# Side-chain changes in a minibinder against a RelE/StbE family toxin

Target, a bacterial RelE/StbE family addiction module toxin: MYRVEFSESAVKQLKKLDKQTARVIKNWVIKNLVDTLDPRHHGKALKGIWRYRVGDYRLFAEIKDEVVTIFIFEVGHRKEIYK

Starting minibinder, 94 residues: MLEELEERLEELLRSPRFRRAVRALERGEISEDEFARIFAEDFERARRFIKENLSREERIEFFNRFGEMLFRHFGEAWELIFVIFYLGMKEVFQ

Predicted complex (target, then binder):
């Protein structure tokens, strides 16, 4: 079963989001990635990096099989329309 | 220094050379490895600037802003370009 870890960068990005958006992303990670037997099922490979989609957000991860960990190193967001 | 780096990268992203390469990548006319090789010197120059001039907090902020910059210029292609950039520079973001 895989555990999920977030980089310092990913944590900072989550903290910048409003509370509801951060909860949606965290809930998605809990439901789909935490304790998964198949860390690749919900993702797309981009040069060996794994990309997951949560609404308008993208999660970028390295899958470290040797330590059974999904390492999320970036939470990317397209700029919000209002500004 | 963060703003100077952003200005230099904006110049690269607007250049016809870079924009044509992104189009070729999107169309499958060149591979991800070929794209990375074409811009290896540009990415190395950026990596060196980051290593020599940005604090850890500035590097984290740049990384986030660069994703937004790529999306603004290239839409859907931003993810692949971002990953290519990340792989070439991951030691400065650790």
């Amino acid at each position: 079963m895989y555990r999920v870890e977030f980089s310092e960068s990913a944590v900072k990005q989550l903290k910048k989001l409003d509370k509801q958006t951060a909860r949606v992303i965290k809930n998605w990670v809990i439901k789909n990635l935490v304790d998964t037997l198949d860390p690749r099922h919900h993702g797309k490979a981009l040069k060996g990096i794994w990309r997951y989609r949560v609404g308008d957000y993208r999660l970028f991860a390295e899958i470290k099989d040797e330590v059974v960990t999904i390492f999320i190193f970036e939470v990317g967001h397209r700029k919000e329309i209002y500004k | 220094m963060l703003e100077e780096l952003e200005e230099r990268l904006e110049e690269l992203l607007r250049s016809p050379r870079f924009r044509r390469a992104v189009r070729a990548l999107e169309r499958g006319e060149i591979s991800e490895d070929e794209f990375a090789r074409i811009f290896a010197e540009d990415f190395e120059r950026a990596r060196r600037f980051i290593k020599e001039n940005l604090s850890r907090e500035e590097r984290i902020e740049f990384f986030n802003r660069f994703g937004e910059m790529l999306f603004r210029h290239f839409g859907e292609a931003w993810e692949l370009i971002f990953v290519i950039f990340y792989l070439g520079m991951k030691e400065v973001f650790q």

The target site centered on a sheet bearing hydrophobic Leu46, Ile49, Phe60 and Phe73 alongside charged Arg51, Arg58, Glu62 and Glu74. It extended to a helix presenting Glu8, Ser9, Lys12, Gln13 and Lys16, and to loops around Lys47 and Arg78. The binder engaged it mainly through helices 4 and 5.

All structures and effects were computed, and none was confirmed experimentally. Each round compared one mutation with the baseline, the best design up to that point.

## The target's sheet and the Arg78 loop

Round 1 tested V83D, replacing a valine that rested against the target's Leu46, Ile49 and Phe60. With this mutation, the binder was predicted to bind far worse. The variant could not be placed reliably on the target, probably because burying a charge in this hydrophobic patch strips away its water without supplying a polar partner.

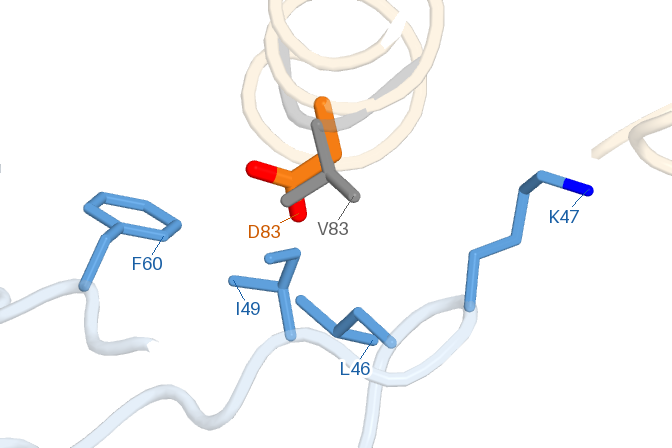
V83D overlaid on the earlier design's pose, with the old side chain gray, the new one orange, and target Leu46, Lys47, Ile49 and Phe60 blue. Throughout, dashed lines are the polar contacts of just the one model drawn; some don't hold up in repeat predictions, and the text doesn't count them.

Round 2 introduced F71K where phenylalanine touched the target's Arg78. The predicted result was a binder on par with the baseline, which was retained. The lysine hydrogen-bonded to the backbone of target His77 and lay against Lys79 and Glu80. Losses elsewhere, including the salt bridge from binder Glu61 to target Lys16, may have offset these gains.

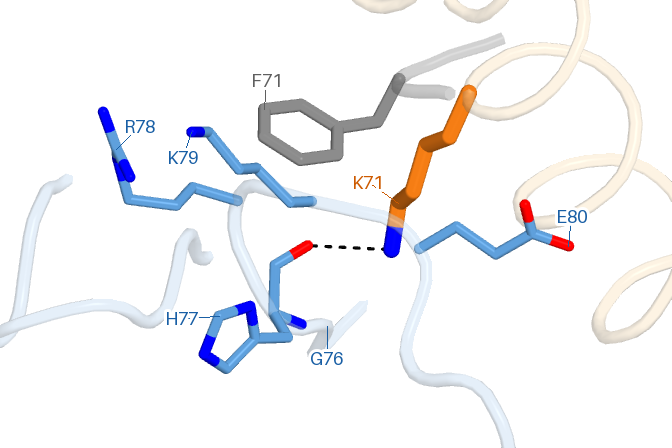
F71K beside target Gly76, His77, Arg78, Lys79 and Glu80.

In round 3, W78Y replaced a tryptophan lying against the target's Arg58 and Phe60. Introduced into the binder, it improved the computed affinity and was carried forward. Tyrosine kept the Phe60 contact and hydrogen-bonded to target Arg78, while binder Glu76 gained a salt bridge to target Arg58. The smaller ring may have left more room for polar pairing with these arginines.

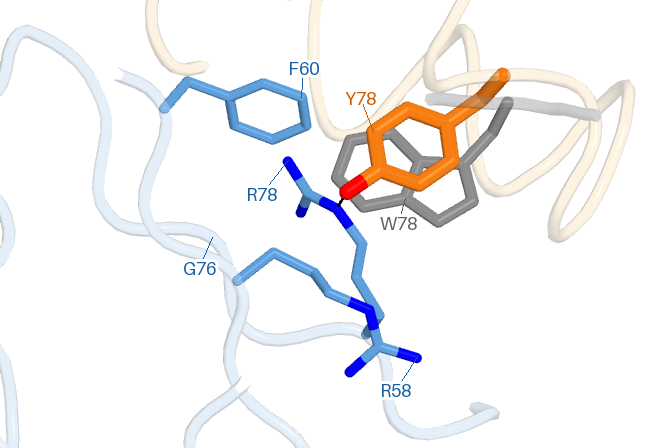
W78Y with target Arg58, Phe60, Gly76 and Arg78.

## Along binder helix 4

Round 4 tested F63K at a phenylalanine that contacted the target's Phe73. With lysine there, the binder was expected to bind about equally well, and the baseline stood. Lys63 formed a salt bridge with target Glu74 and hydrogen bonds to Ser9 and the Phe73 backbone. Polar contacts apparently compensated for the lost aromatic packing.

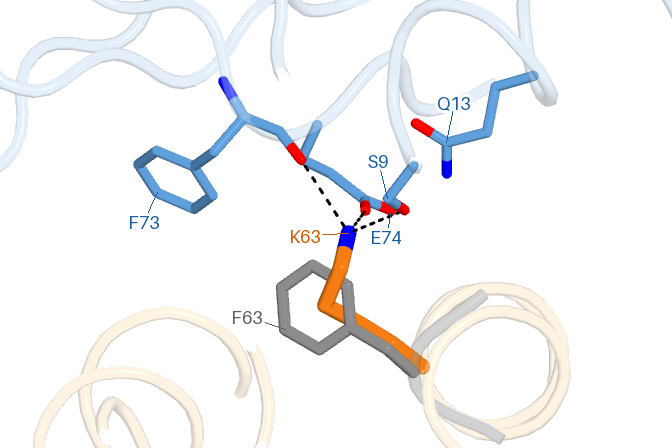
F63K among target Ser9, Gln13, Phe73 and Glu74.

Round 5 repeated F71K on the baseline carrying W78Y, again removing the ring beside target Arg78. The variant was likely on par with the baseline and was not kept. Lysine made the same contacts as before, but salt bridges from binder Glu61 to target Lys16 and from binder Glu76 to target Arg58 disappeared, possibly cancelling any benefit.

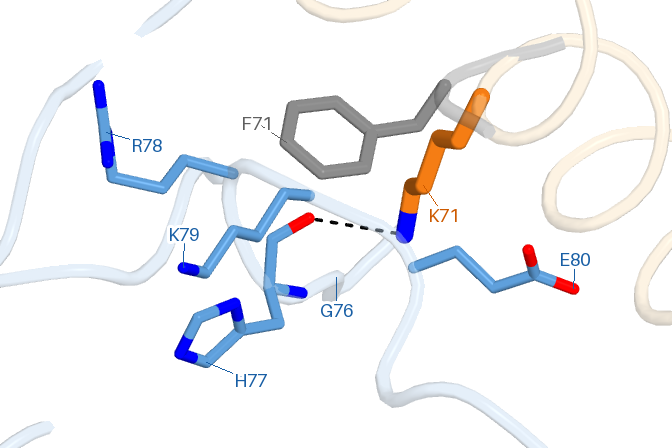
F71K near the target segment from Gly76 to Glu80.

In round 6, N64I replaced an asparagine hydrogen-bonded to the target's Ser9 and Gln13. The mutation gave an improved predicted affinity and entered the baseline. Isoleucine fitted against target Ser9, Lys12 and Gln13. Even polar residues offer nonpolar carbon surface, and covering it was plausibly worth more than hydrogen bonds that water could also supply.

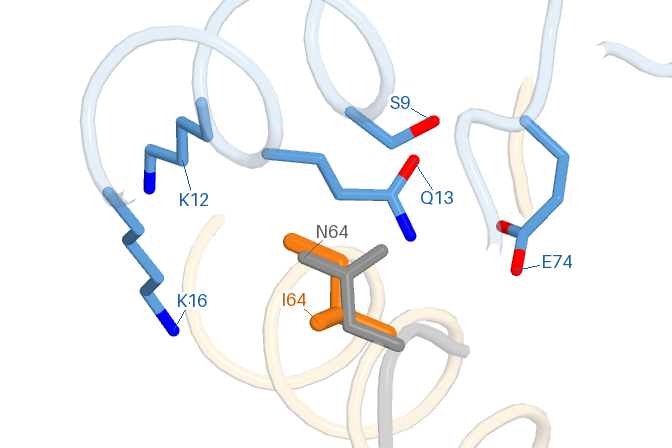
N64I with target Ser9, Lys12, Gln13, Lys16 and Glu74.

Round 7 applied F71K to the baseline carrying W78Y and N64I, in which Phe71 touched the target's Arg78, Lys79 and Glu80. This time the binder was predicted to bind better, and the mutation was kept. Lysine's own contacts matched the earlier rounds, but binder Glu68 and Arg72 gained contact with target Glu80, and Glu68 hydrogen-bonded to the backbone of target Ile81. The benefit therefore seemed to depend on the surrounding design allowing a closer fit to the loop.

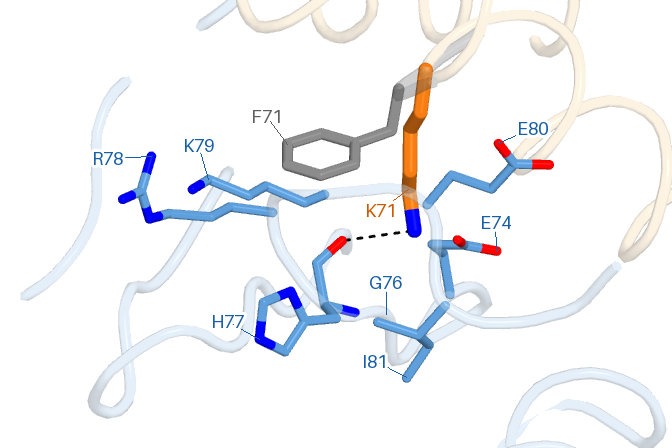
F71K with target Glu74 and the stretch from Gly76 to Ile81.

Round 8 reversed a charge with R72E, at an arginine salt-bridged to the target's Glu80. The prediction was a poorer binder than the baseline. Glu72 remained next to Glu80, and binder Glu68 lost its hydrogen bond to target Ile81. Repulsion between the carboxylates probably loosened the hold on the loop.

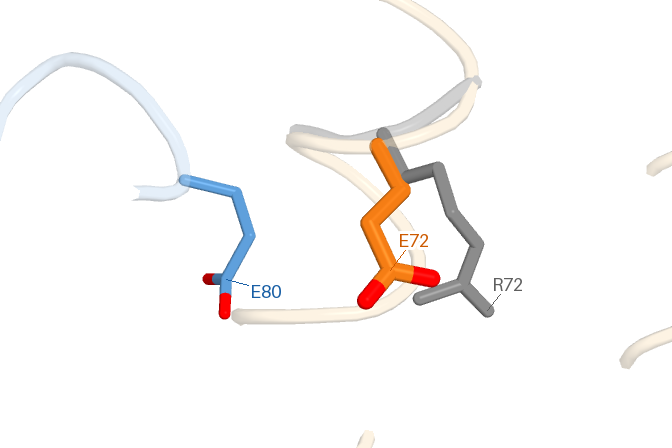
R72E opposite target Glu80.

In round 9, I60Y replaced an isoleucine seated against the target's Glu8 and Ser9. The mutation severely compromised the modelled affinity. Tyrosine kept both contacts and even hydrogen-bonded to Glu8, but binder Ile64 lost touch with target Ser9 and Lys12, and binder Glu61 lost its salt bridge to Lys12. The larger ring may have wedged the two helices apart.

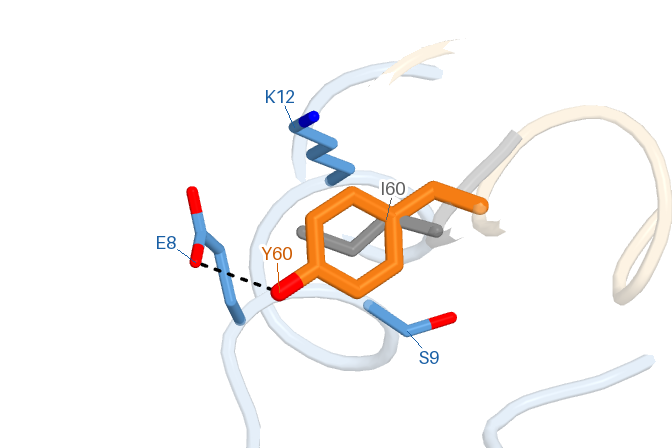
I60Y facing target Glu8, Ser9 and Lys12.

## Along binder helix 5

Round 10 tested F82Y, adding a hydroxyl to a ring that lay against the target's Glu74. With this change, the binder was predicted to bind far worse. The tyrosine retained the contact and added a hydrogen bond to Glu74, so the contacts did not explain the result.

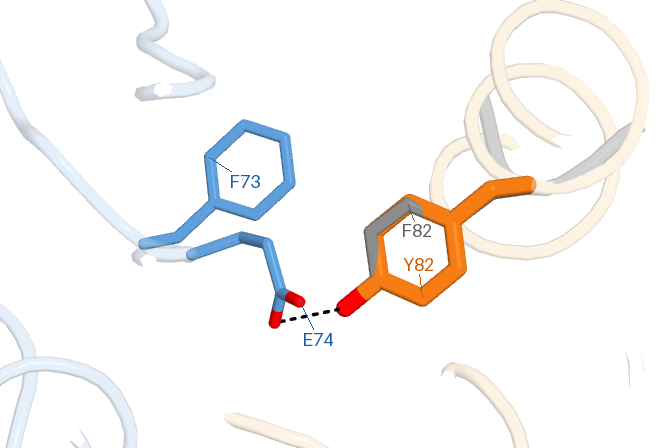
F82Y beside target Phe73 and Glu74.

Round 11 introduced L87A, shortening a leucine that touched the target's Lys47 and Ile49. The computed outcome was a far poorer binder than the baseline. Alanine made no lasting contact with the target. Binder Tyr78 also parted from target Phe60, and binder Glu61 lost its salt bridge to target Lys12, suggesting that leucine's bulk helped seat the wider interface.

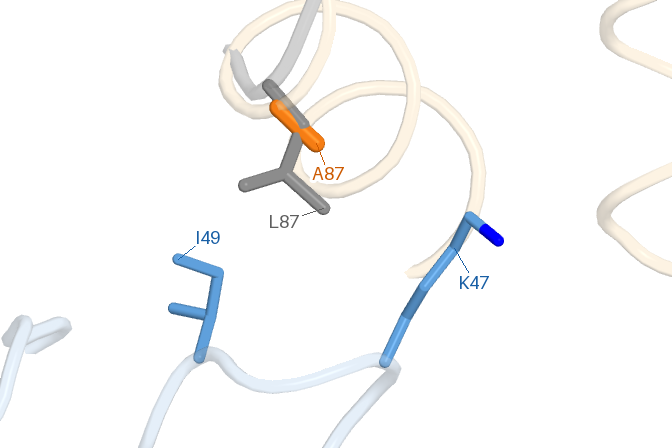
L87A with target Lys47 and Ile49.

In round 12, G88E replaced a glycine that had no consistent contact with the target. Introduced into the binder, it improved the predicted affinity and was carried forward. Glutamate did not engage the target either, although binder Phe82 gained contact with target Phe60. The effect was presumably indirect: glycine favors helices poorly, and replacing it may have steadied helix 5.

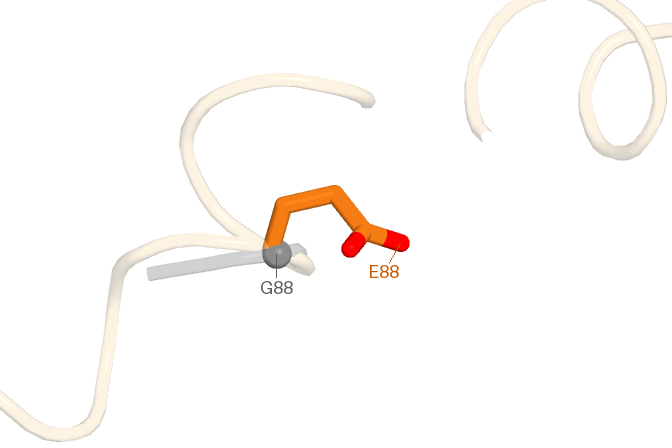
G88E, with no target residue close enough to be drawn.

Round 13 tested E79D at a glutamate that formed salt bridges with the target's Arg51 and Arg58 and leaned against Arg51 and Phe60. With the shorter acid, the binder was expected to bind worse. Aspartate preserved the salt bridges and the Phe60 contact but not the packing against Arg51, and binder Glu61 lost its pairing with target Lys12 and Lys16. Reaching the arginines with a shorter side chain may have shifted the binder.

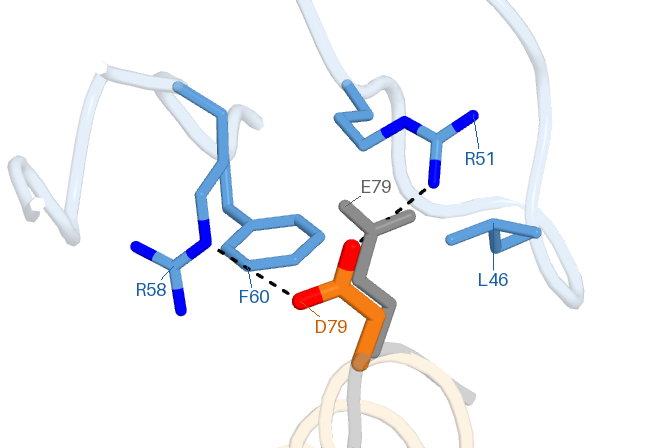
E79D among target Leu46, Arg51, Arg58 and Phe60.

Round 14 introduced K90M at a lysine salt-bridged to the target's Glu62. The prediction was a weaker binder than the baseline. Methionine only grazed Glu62, and binder Glu79 lost its packing against target Arg51. Because the two side chains are similar in size, the missing charge was the likely cause.

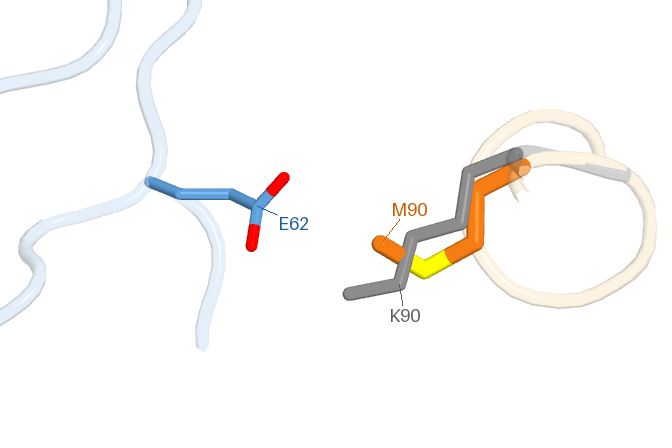
K90M opposite target Glu62.

## Where helix 4 meets the target's loop and helix

In round 15, K71H replaced the lysine that hydrogen-bonded to the backbone of target His77 and touched Lys79 and Glu80. The mutation compromised the computed affinity. Histidine contacted target Arg78, Lys79 and Glu80 and bonded to the Glu80 backbone instead, while binder Glu68 lost its contacts with target Glu80 and Ile81. The shorter, mostly neutral ring apparently could not reproduce lysine's reach.

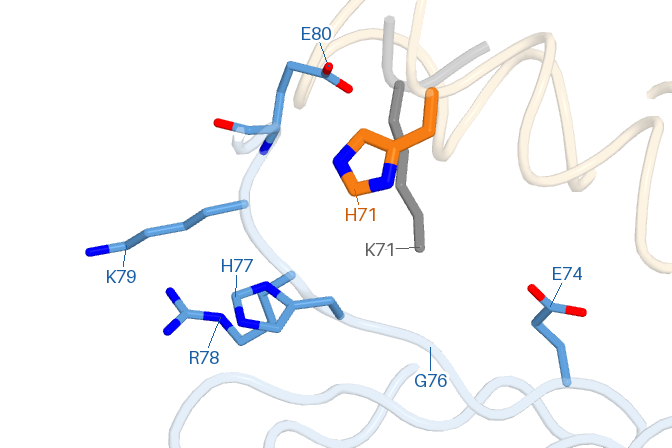
K71H with target Glu74 and residues Gly76 to Glu80.

Round 16 tested I60R at the isoleucine resting on the target's Glu8 and Ser9. With arginine there, the binder was predicted to bind far worse. A salt bridge formed with Glu8, but binder positions 60, 63 and 64 all lost contact with target Ser9. As with tyrosine, a larger side chain seemed to gain a polar contact at the cost of close packing between the helices.

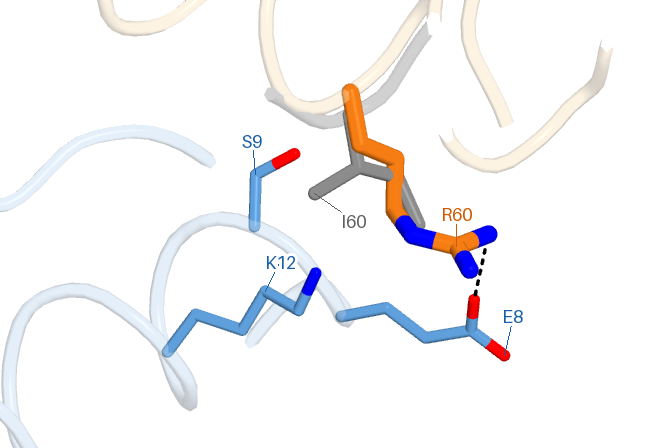
I60R facing target Glu8, Ser9 and Lys12.

## The interface as a whole

The best design combined W78Y, N64I, F71K and G88E. It had a confidently modelled interface and was predicted to bind far better than the starting design.

Final sequence: MLEELEERLEELLRSPRFRRAVRALERGEISEDEFARIFAEDFERARRFIKENLSREERIEFFIRFGEMLKRHFGEAYELIFVIFYLEMKEVFQ

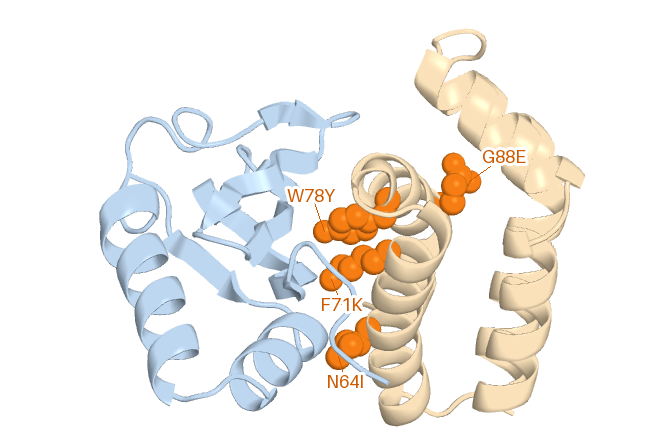
The final complex, with the target pale blue, the binder pale orange and the side chains that differ from the start as orange spheres.

On binder helix 5, the predictions favored nonpolar Phe82, Val83 and Leu87 against the target's sheet, with tyrosine preferred to tryptophan at 78. Binder Tyr86 also contacted the sheet but was never varied. Around this core they favored complementary charges with enough reach: binder Glu79 for target Arg51 and Arg58, and binder Lys90 for target Glu62. Away from the contact surface, glutamate was preferred to glycine at 88.

On binder helix 4, they favored compact, hydrophobic isoleucines at 60 and 64 against the target's helix, while position 63 accepted phenylalanine or lysine. The target's Glu80 loop was best met by binder Arg72 and Lys71, although the lysine helped only once Ile64 had joined Tyr78.

The predictions disfavored a charge at binder position 83, a hydroxyl at 82, larger side chains at 60, shorter ones at 79 or 87, histidine at 71, an acid at 72 and loss of the charge at 90. A new hydrogen bond or salt bridge was not by itself a sign of better predicted binding, particularly when neighboring contacts were lost.